Engineer: The starting design is a 74-residue minibinder against a lipocalin from Rhinella marina.

Target: DVPIQPDFQEDKILGKWYGIGLASNSNWFQSKKQQLKMCTTVITPTADGNLDVVATFPKLDRCEKKSMTYIKTEQPGRFLSKSPRYGSDHVIRVVESNYDEYTLMHTIKTKGNEVNTIVSLFGRRKTLSPELLDKFQQFAKEQGLTDDNILILPQTDSCMSEV

Starting binder: MTQEEIEDFYEYFLIFFKEKYGEDADPSKLTEEEYKDLFIEALADPDYDGPAAYMYNYPEQLELLKAVWKLIKQ

Here is the predicted structure of the unmutated complex.
Amino acid sequence: DVPIQPDFQEDKILGKWYGIGLASNSNWFQSKKQQLKMCTTVITPTADGNLDVVATFPKLDRCEKKSMTYIKTEQPGRFLSKSPRYGSDHVIRVVESNYDEYTLMHTIKTKGNEVNTIVSLFGRRKTLSPELLDKFQQFAKEQGLTDDNILILPQTDSCMSEV
Amino acid sequence: MTQEEIEDFYEYFLIFFKEKYGEDADPSKLTEEEYKDLFIEALADPDYDGPAAYMYNYPEQLELLKAVWKLIKQ
């Protein structure tokens, strides 16, 4: 059972976040983890009352934005994101956030019969304290992930200035 | 890149292309420049959630670009 931040205040998670840590038991994560880098993510509200989550990635010789819509559920801090043409679904929980420093998220991704756990740590700044990094790693282990599944994302200069 | 990852994106690219241009559209008729633009657009498409969408490494992205083009042209 995955906890959600008590009294979750959605308006306080808006704005810019950096990817600090990522953990997952998916095969693609295992094959790609040595190449993964910190990116920036901007969260804004939509007119429909949902959240637009936009990350910026290098795609070949360009910086491209990739957006996801986090659809609000009746449980504050629990969201859905759907990819109907690709055929995947995400259930996202904001496990813990102090809003001005870090956010810890848990995601279950489902595609066909495949189900994967993703644990994500975001920071308002590009670095977080060792205590917060330990919190992330411990939470990931509680979710059944091992040291091989856990990565602190290296910083990069690529596509950072556009966000 | 594994062959599985290449095929995952190739299948999505075809869905993306046909949604954009119609079921009868033929991607083998694209110029290389048109293909590169659409490749990037498909990787960034909000609905694509496969492993290629989250690649960060330029040489691997270039490998994928070439591999999918080869599949389109066969």

How does it sit?

Analyst: Three binder helices and a long loop meet the target. The first helix lies against the target's Arg85 and Tyr86, the other two gather around its Leu60, and the loop reaches from its Trp28 to its Lys109. Every structure and binding outcome here is computed rather than measured.

Engineer: The binder's Asp8 hydrogen-bonds to target Tyr86, Met55 grazes target Pro58 and Lys59, and Tyr56 rests on target Lys37, Phe57 and Pro58. Would D8L/M55S/Y56H help or hurt?

Analyst: Hurt, by prediction. His56 adds hydrogen bonds to the target backbone, but Ser55 makes only glancing contact and Leu8 cannot hydrogen-bond to Tyr86, which may be part of the cost.

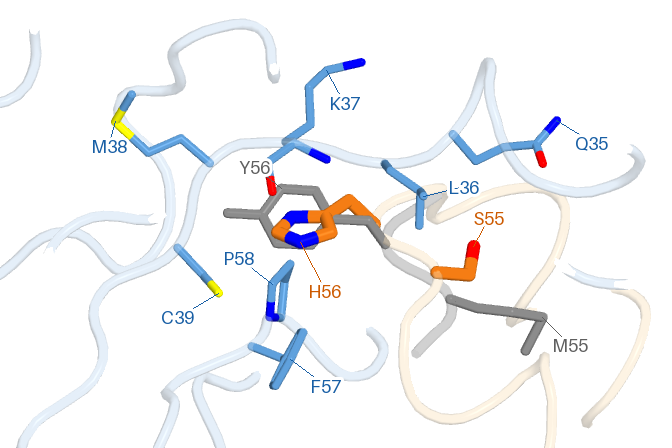
Y56H and M55S near target Gln35, Lys37 and Phe57, with old side chains gray, new ones orange and target residues blue. Dashes in these pictures mark polar contacts in a single prediction; the discussion ignores those that don't recur across predictions.

Engineer: In the binder's loop, Pro46 skims target Ser67 and Ser83, while Ala53 meets target Lys59 and Lys66. Is P46A/A53I a stronger or weaker binder?

Analyst: Much weaker in the prediction, with no reliable placement. Losing proline may loosen the loop, or branched isoleucine may crowd it.

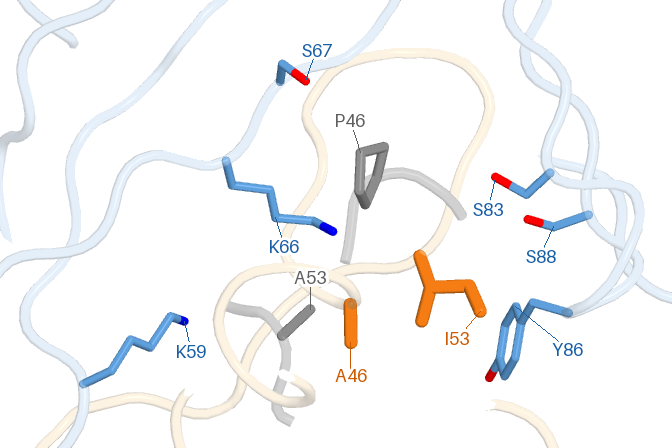
A53I and P46A, laid onto the earlier pose, near target Lys59, Lys66 and Ser83.

Engineer: The second helix's Lys36 touches target Leu60 and pairs with target Asp61, and Leu43 leans on target Lys59. Is K36T/L43W worth it?

Analyst: Probably not; binding is predicted to fall. Trp43's backbone bonds to target Lys66, but Thr36 has no lasting contact, and binder Asp37 loses its salt bridge to target Arg62. The helix seems less well seated.

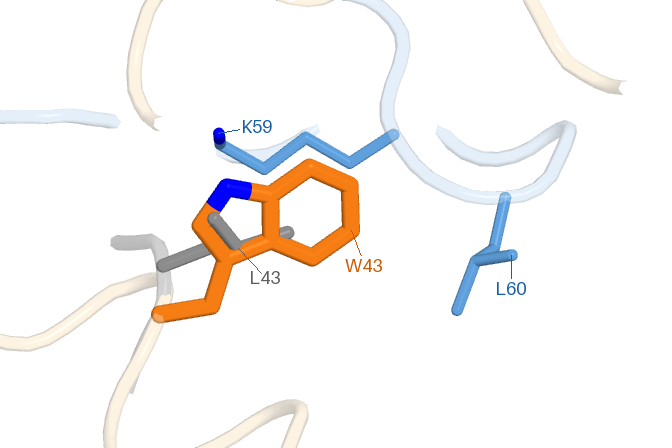
L43W beside target Lys59 and Leu60.

Engineer: Binder Tyr12 and Tyr48 both touch target Tyr86, and Lys36 pairs with target Asp61. Does Y12R/K36R/Y48F sacrifice binding strength?

Analyst: Yes, a great deal is predicted to go, and the pose changes. Arg36 pairs with target Asp61 and Glu64 but nears the like-charged Arg62. Arg12 loses touch, and Phe48 moves to target Trp28, Lys66 and Met68. Leaving Tyr86 uncovered may matter.

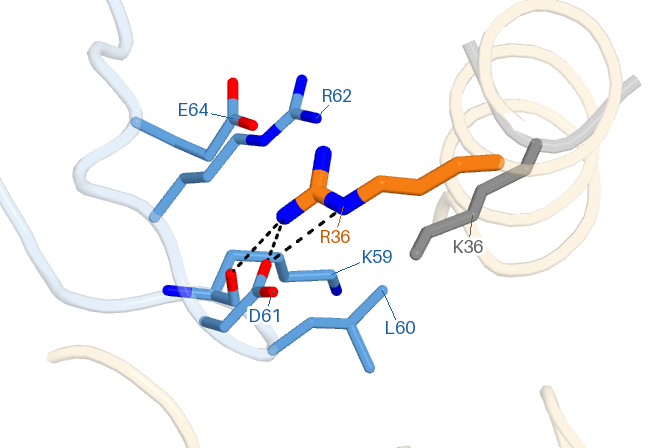
K36R among target Asp61, Arg62 and Glu64.

Engineer: Binder Glu19 forms a salt bridge with target Arg85, Glu60 forms one with target Lys32, and Asn57 touches target Gln35. Which direction does binding move with E19F/N57D/E60F?

Analyst: Upward, as modelled, making this the best design so far. Phe19 lies against Arg85, Asp57 stays on Gln35, and Phe60 brushes it. Binder Tyr12 gains a hydrogen bond to Arg85, and Met55 settles against target Trp28 and Lys32. Better packing may outweigh the lost salt bridges, though no single substitution can be credited.

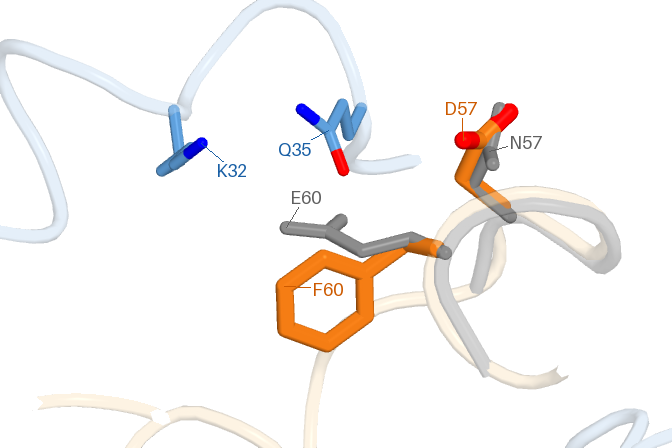
E60F and N57D near target Lys32 and Gln35.

Engineer: Those three carry forward. Binder Asp49 bonds to target Ser88, His90 and Lys109, Asp8 to target Tyr86, and Tyr58 touches target Leu60. Would D8V/D49N/Y58F help or hurt?

Analyst: Hurt badly; the prediction finds no dependable pose. Asparagine resembles aspartate but lacks the charge to pair with Lys109, one plausible cause among the three changes.

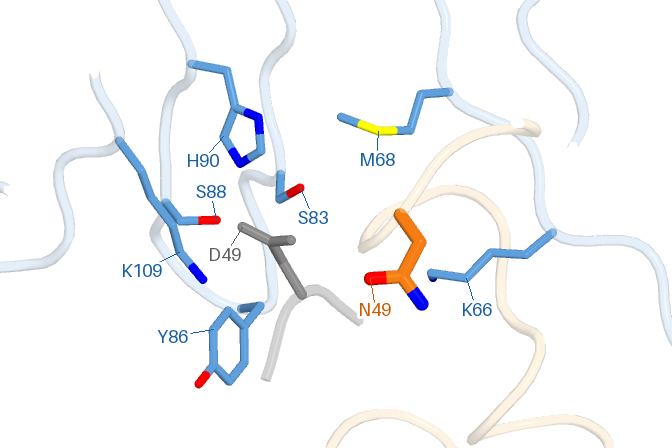
D49N, laid onto the earlier pose, near target Ser88, His90 and Lys109.

Engineer: Binder Asp47 hydrogen-bonds to the backbone of target Arg85 and Tyr86, close to Asp49's polar site. Is D47E/D49A stronger or weaker?

Analyst: Far weaker, computationally, with the placement uncertain. Alanine cannot make Asp49's side-chain bonds, and glutamate may be too long for Asp47's position.

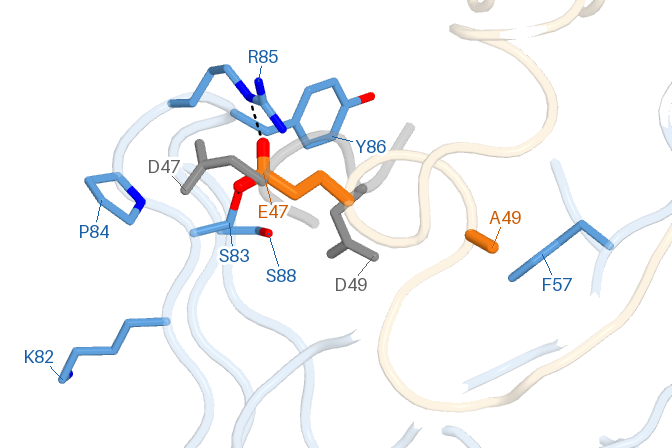
D47E and D49A near target Arg85, Tyr86 and Ser88.

Engineer: Binder Asp45 pairs with target Arg85, while Asp47 holds that residue's backbone. Is D45N/D47F worth trying?

Analyst: Probably not; a large drop is predicted. Phe47 spreads across target Met68, Tyr86 and His90, but the salt bridge and backbone bonds disappear, as does binder Asp8's hold on Tyr86. Broad contact apparently cannot replace that polar network.

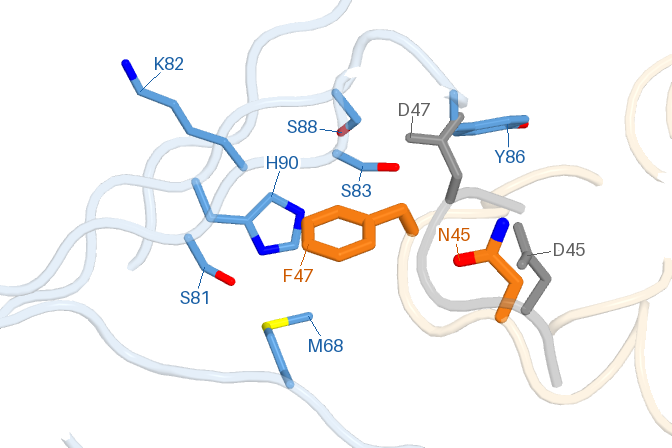
D47F and D45N, with the designs superimposed, near target Met68, Tyr86 and His90.

Engineer: Binder Phe39 and Tyr58 both press against target Leu60. Does F39W/Y58W sacrifice strength?

Analyst: Yes, heavily, in a prediction that yields no trustworthy pose. Two larger rings may overfill the space around Leu60.

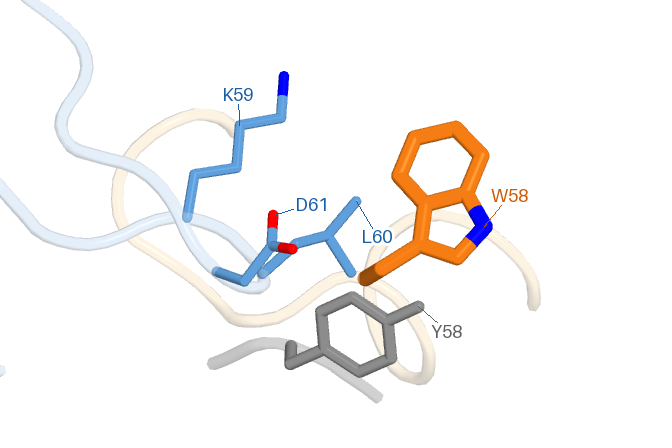
Y58W near target Lys59, Leu60 and Asp61.

Engineer: Binder Met1 grazes target Lys32, while Pro51 and Tyr54 both touch target Trp28. Which way does binding move with M1Q/P51D/Y54F?

Analyst: Sharply downward, as computed. Gln1 skims target Ser31, and Asp51 hydrogen-bonds to Trp28, but Phe54 and binder Met55 both leave that ring. Trp28 may prefer its earlier, largely nonpolar cover.

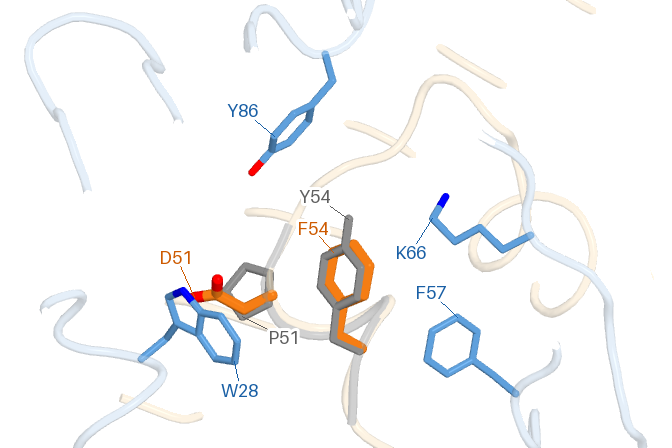
Y54F and P51D near target Trp28, Phe57 and Lys66.

Engineer: Binder Ile40 fits against target Leu60, Arg62 and Glu64, and Asp45 pairs with target Arg85. Would I40L/D45I help or hurt?

Analyst: Hurt greatly, by prediction, and no convincing pose emerges. Isoleucine removes the charge facing Arg85, and leucine's different branching could also disturb the fit.

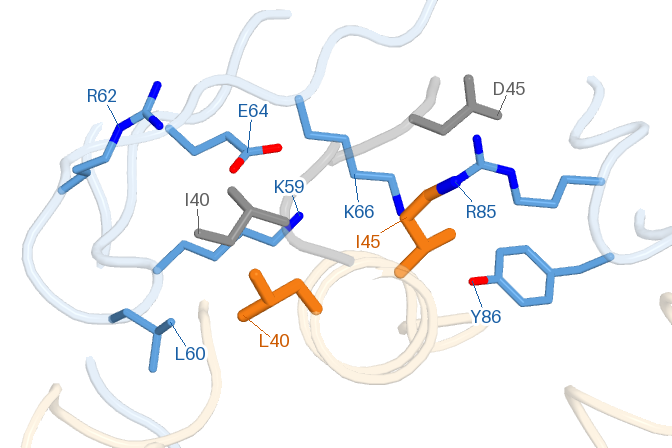
I40L and D45I near target Leu60, Arg62 and Arg85.

Engineer: Binder Tyr48 meets target Lys66 and Tyr86. Tyr56 now bonds to the backbone of target Gln35 and Met38 and touches its Lys37, Cys39, Phe57 and Pro58. Is Y48W/Y56F stronger or weaker?

Analyst: Much weaker, as modelled. Trp48 keeps the old contacts, Phe56 retains only Phe57 and Pro58, and binder Lys36 loses target Asp61. The missing hydroxyl alone is a doubtful explanation, since the bulkier Trp48 may also shift the binder.

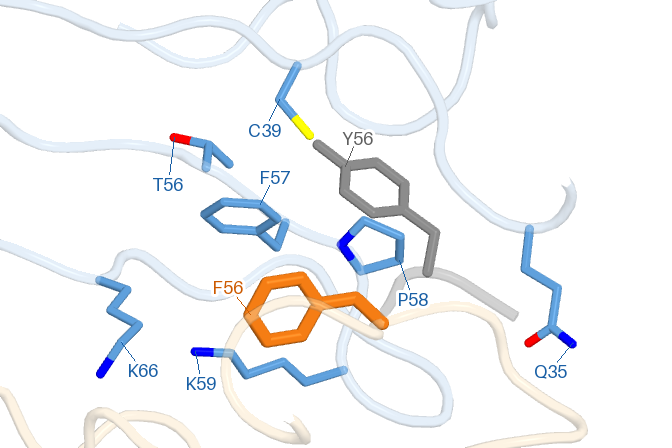
Y56F near target Gln35, Cys39, Phe57 and Pro58.

Engineer: Binder Tyr56 has those same partners, and Leu65 touches target Leu60. Is Y56R/L65Y worth it?

Analyst: Not for binding; little change is expected, so neither carries forward. Arg56 lies along target Lys37, Phe57 and Pro58 without the backbone bonds, suggesting those are dispensable. Tyr65 still meets Leu60.

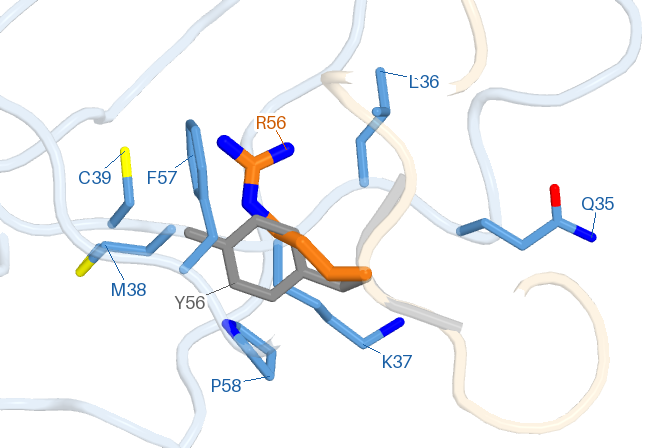
Y56R near target Lys37, Phe57 and Pro58.

Engineer: Binder Tyr56 is still in place, and Phe60 just brushes target Gln35. Does Y56H/F60W sacrifice strength?

Analyst: No, predicted strength improves, and this becomes the best design so far. His56 rests on target Lys37, Phe57 and Pro58, while Trp60 lightly touches target Lys32 and Gln35. These contacts don't explain the gain. Y56H also appears in an earlier, lower-ranked variant, so accompanying substitutions seem to matter.

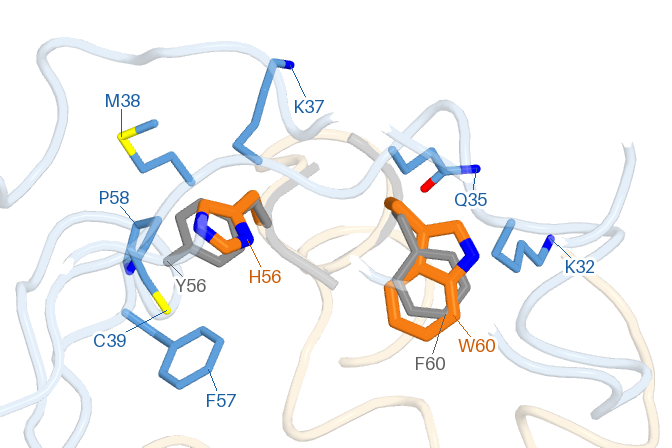
Y56H and F60W near target Lys32, Gln35, Lys37 and Phe57.

Engineer: Both carry forward. Binder Pro46 skims target Lys66, Ser67 and Ser83, and Pro51 sits on target Trp28. Which direction does binding move with P46N/P51E?

Analyst: Steeply downward in the prediction, with a shifted pose. Glu51 touches target Trp28 and Ile118, and Asn46 grazes Tyr86, but binder Asp8 and Tyr12 lose their hydrogen bonds. The prolines may hold the loop in shape.

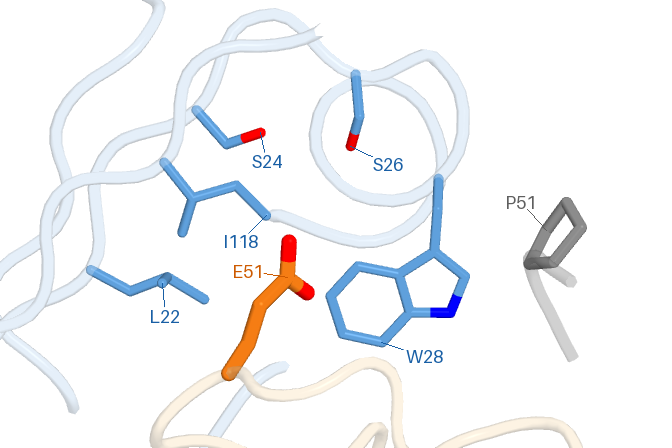
P51E, with the designs superimposed, near target Trp28 and Ile118.

Engineer: Binder Leu43 touches target Lys59, Asp49 pairs with target Lys109, and Pro51 meets target Trp28. Would L43F/D49Y/P51I help or hurt?

Analyst: Hurt severely, by prediction, leaving no credible pose. As in the other variants replacing Asp49, its charge is gone, though the accompanying changes could contribute.

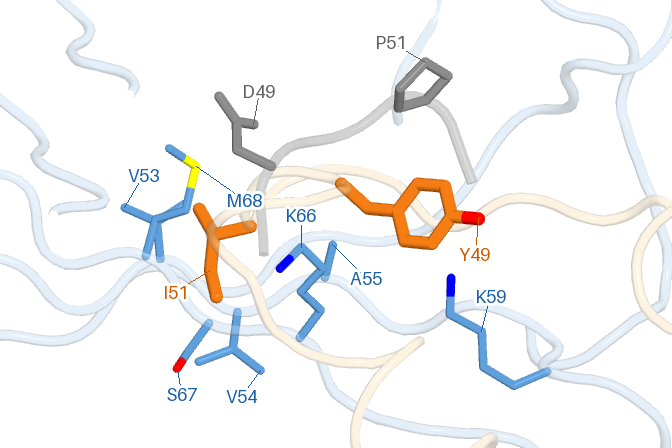
P51I and D49Y, laid onto the earlier pose, near target Lys59, Lys66 and Met68.

Engineer: Binder Ala44 lightly touches target Glu64, and Ala53 meets target Lys59 and Lys66. Is A44Q/A53Y stronger or weaker?

Analyst: Far weaker, as computed. Gln44 rests on Glu64, and Tyr53 adds target Phe57, while binder Tyr54 loses Lys66. Crowding is possible, but the contacts hardly explain so large a fall.

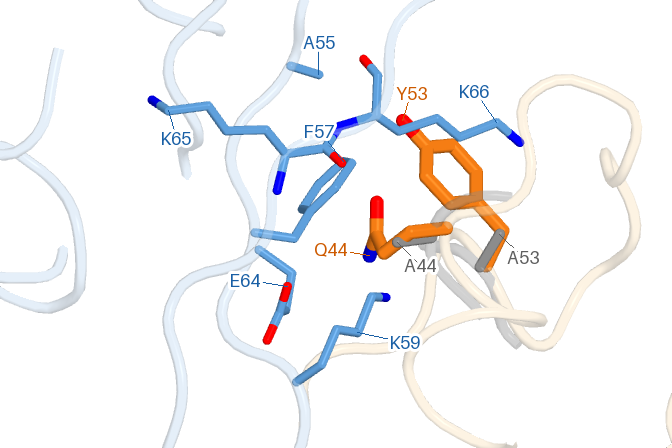
A53Y and A44Q near target Phe57, Glu64 and Lys66.

Engineer: Which design comes out best overall?

Analyst: The one carrying E19F/Y56H/N57D/E60W. Its predicted binding is far better than the start's, and its interface is modelled with confidence.

Final binder: MTQEEIEDFYEYFLIFFKFKYGEDADPSKLTEEEYKDLFIEALADPDYDGPAAYMHDYPWQLELLKAVWKLIKQ

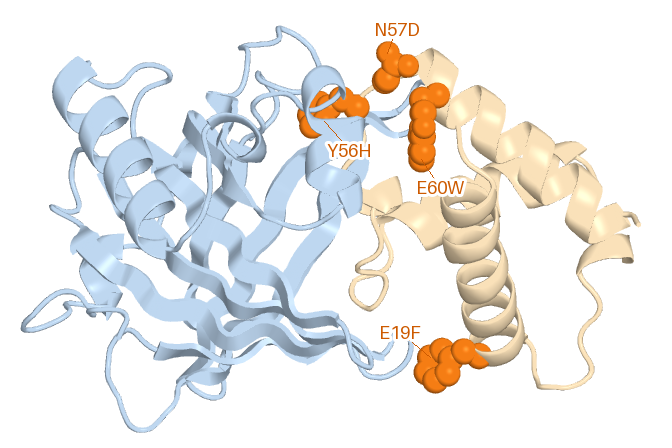
The final complex, with the target pale blue, the binder pale orange and side chains that differ from the start as orange spheres.

Engineer: What does this target want from a binder?

Analyst: The predictions favor an acidic, precisely shaped loop. Binder Asp45 pairs with target Arg85, Asp47 holds the neighboring backbone, and Asp49 engages target Ser88, His90 and Lys109. They also favor keeping binder Asp8, Tyr12 and Tyr48 around target Tyr86, Pro51, Tyr54 and Met55 against target Trp28, and the hydrophobic Phe39, Ile40 and Tyr58 around target Leu60. Binder Lys36 and Asp37 complement target Asp61 and Arg62.

The room for change seems to lie at the edges, with aromatic side chains at binder positions 19 and 60, histidine at 56 and aspartate at 57. Since every variant combines substitutions, these preferences are inferences. The predictions argue against neutralizing the loop's aspartates, replacing its prolines, enlarging Ala53 or putting tryptophans at both 39 and 58, even when a new side chain offers extra contact.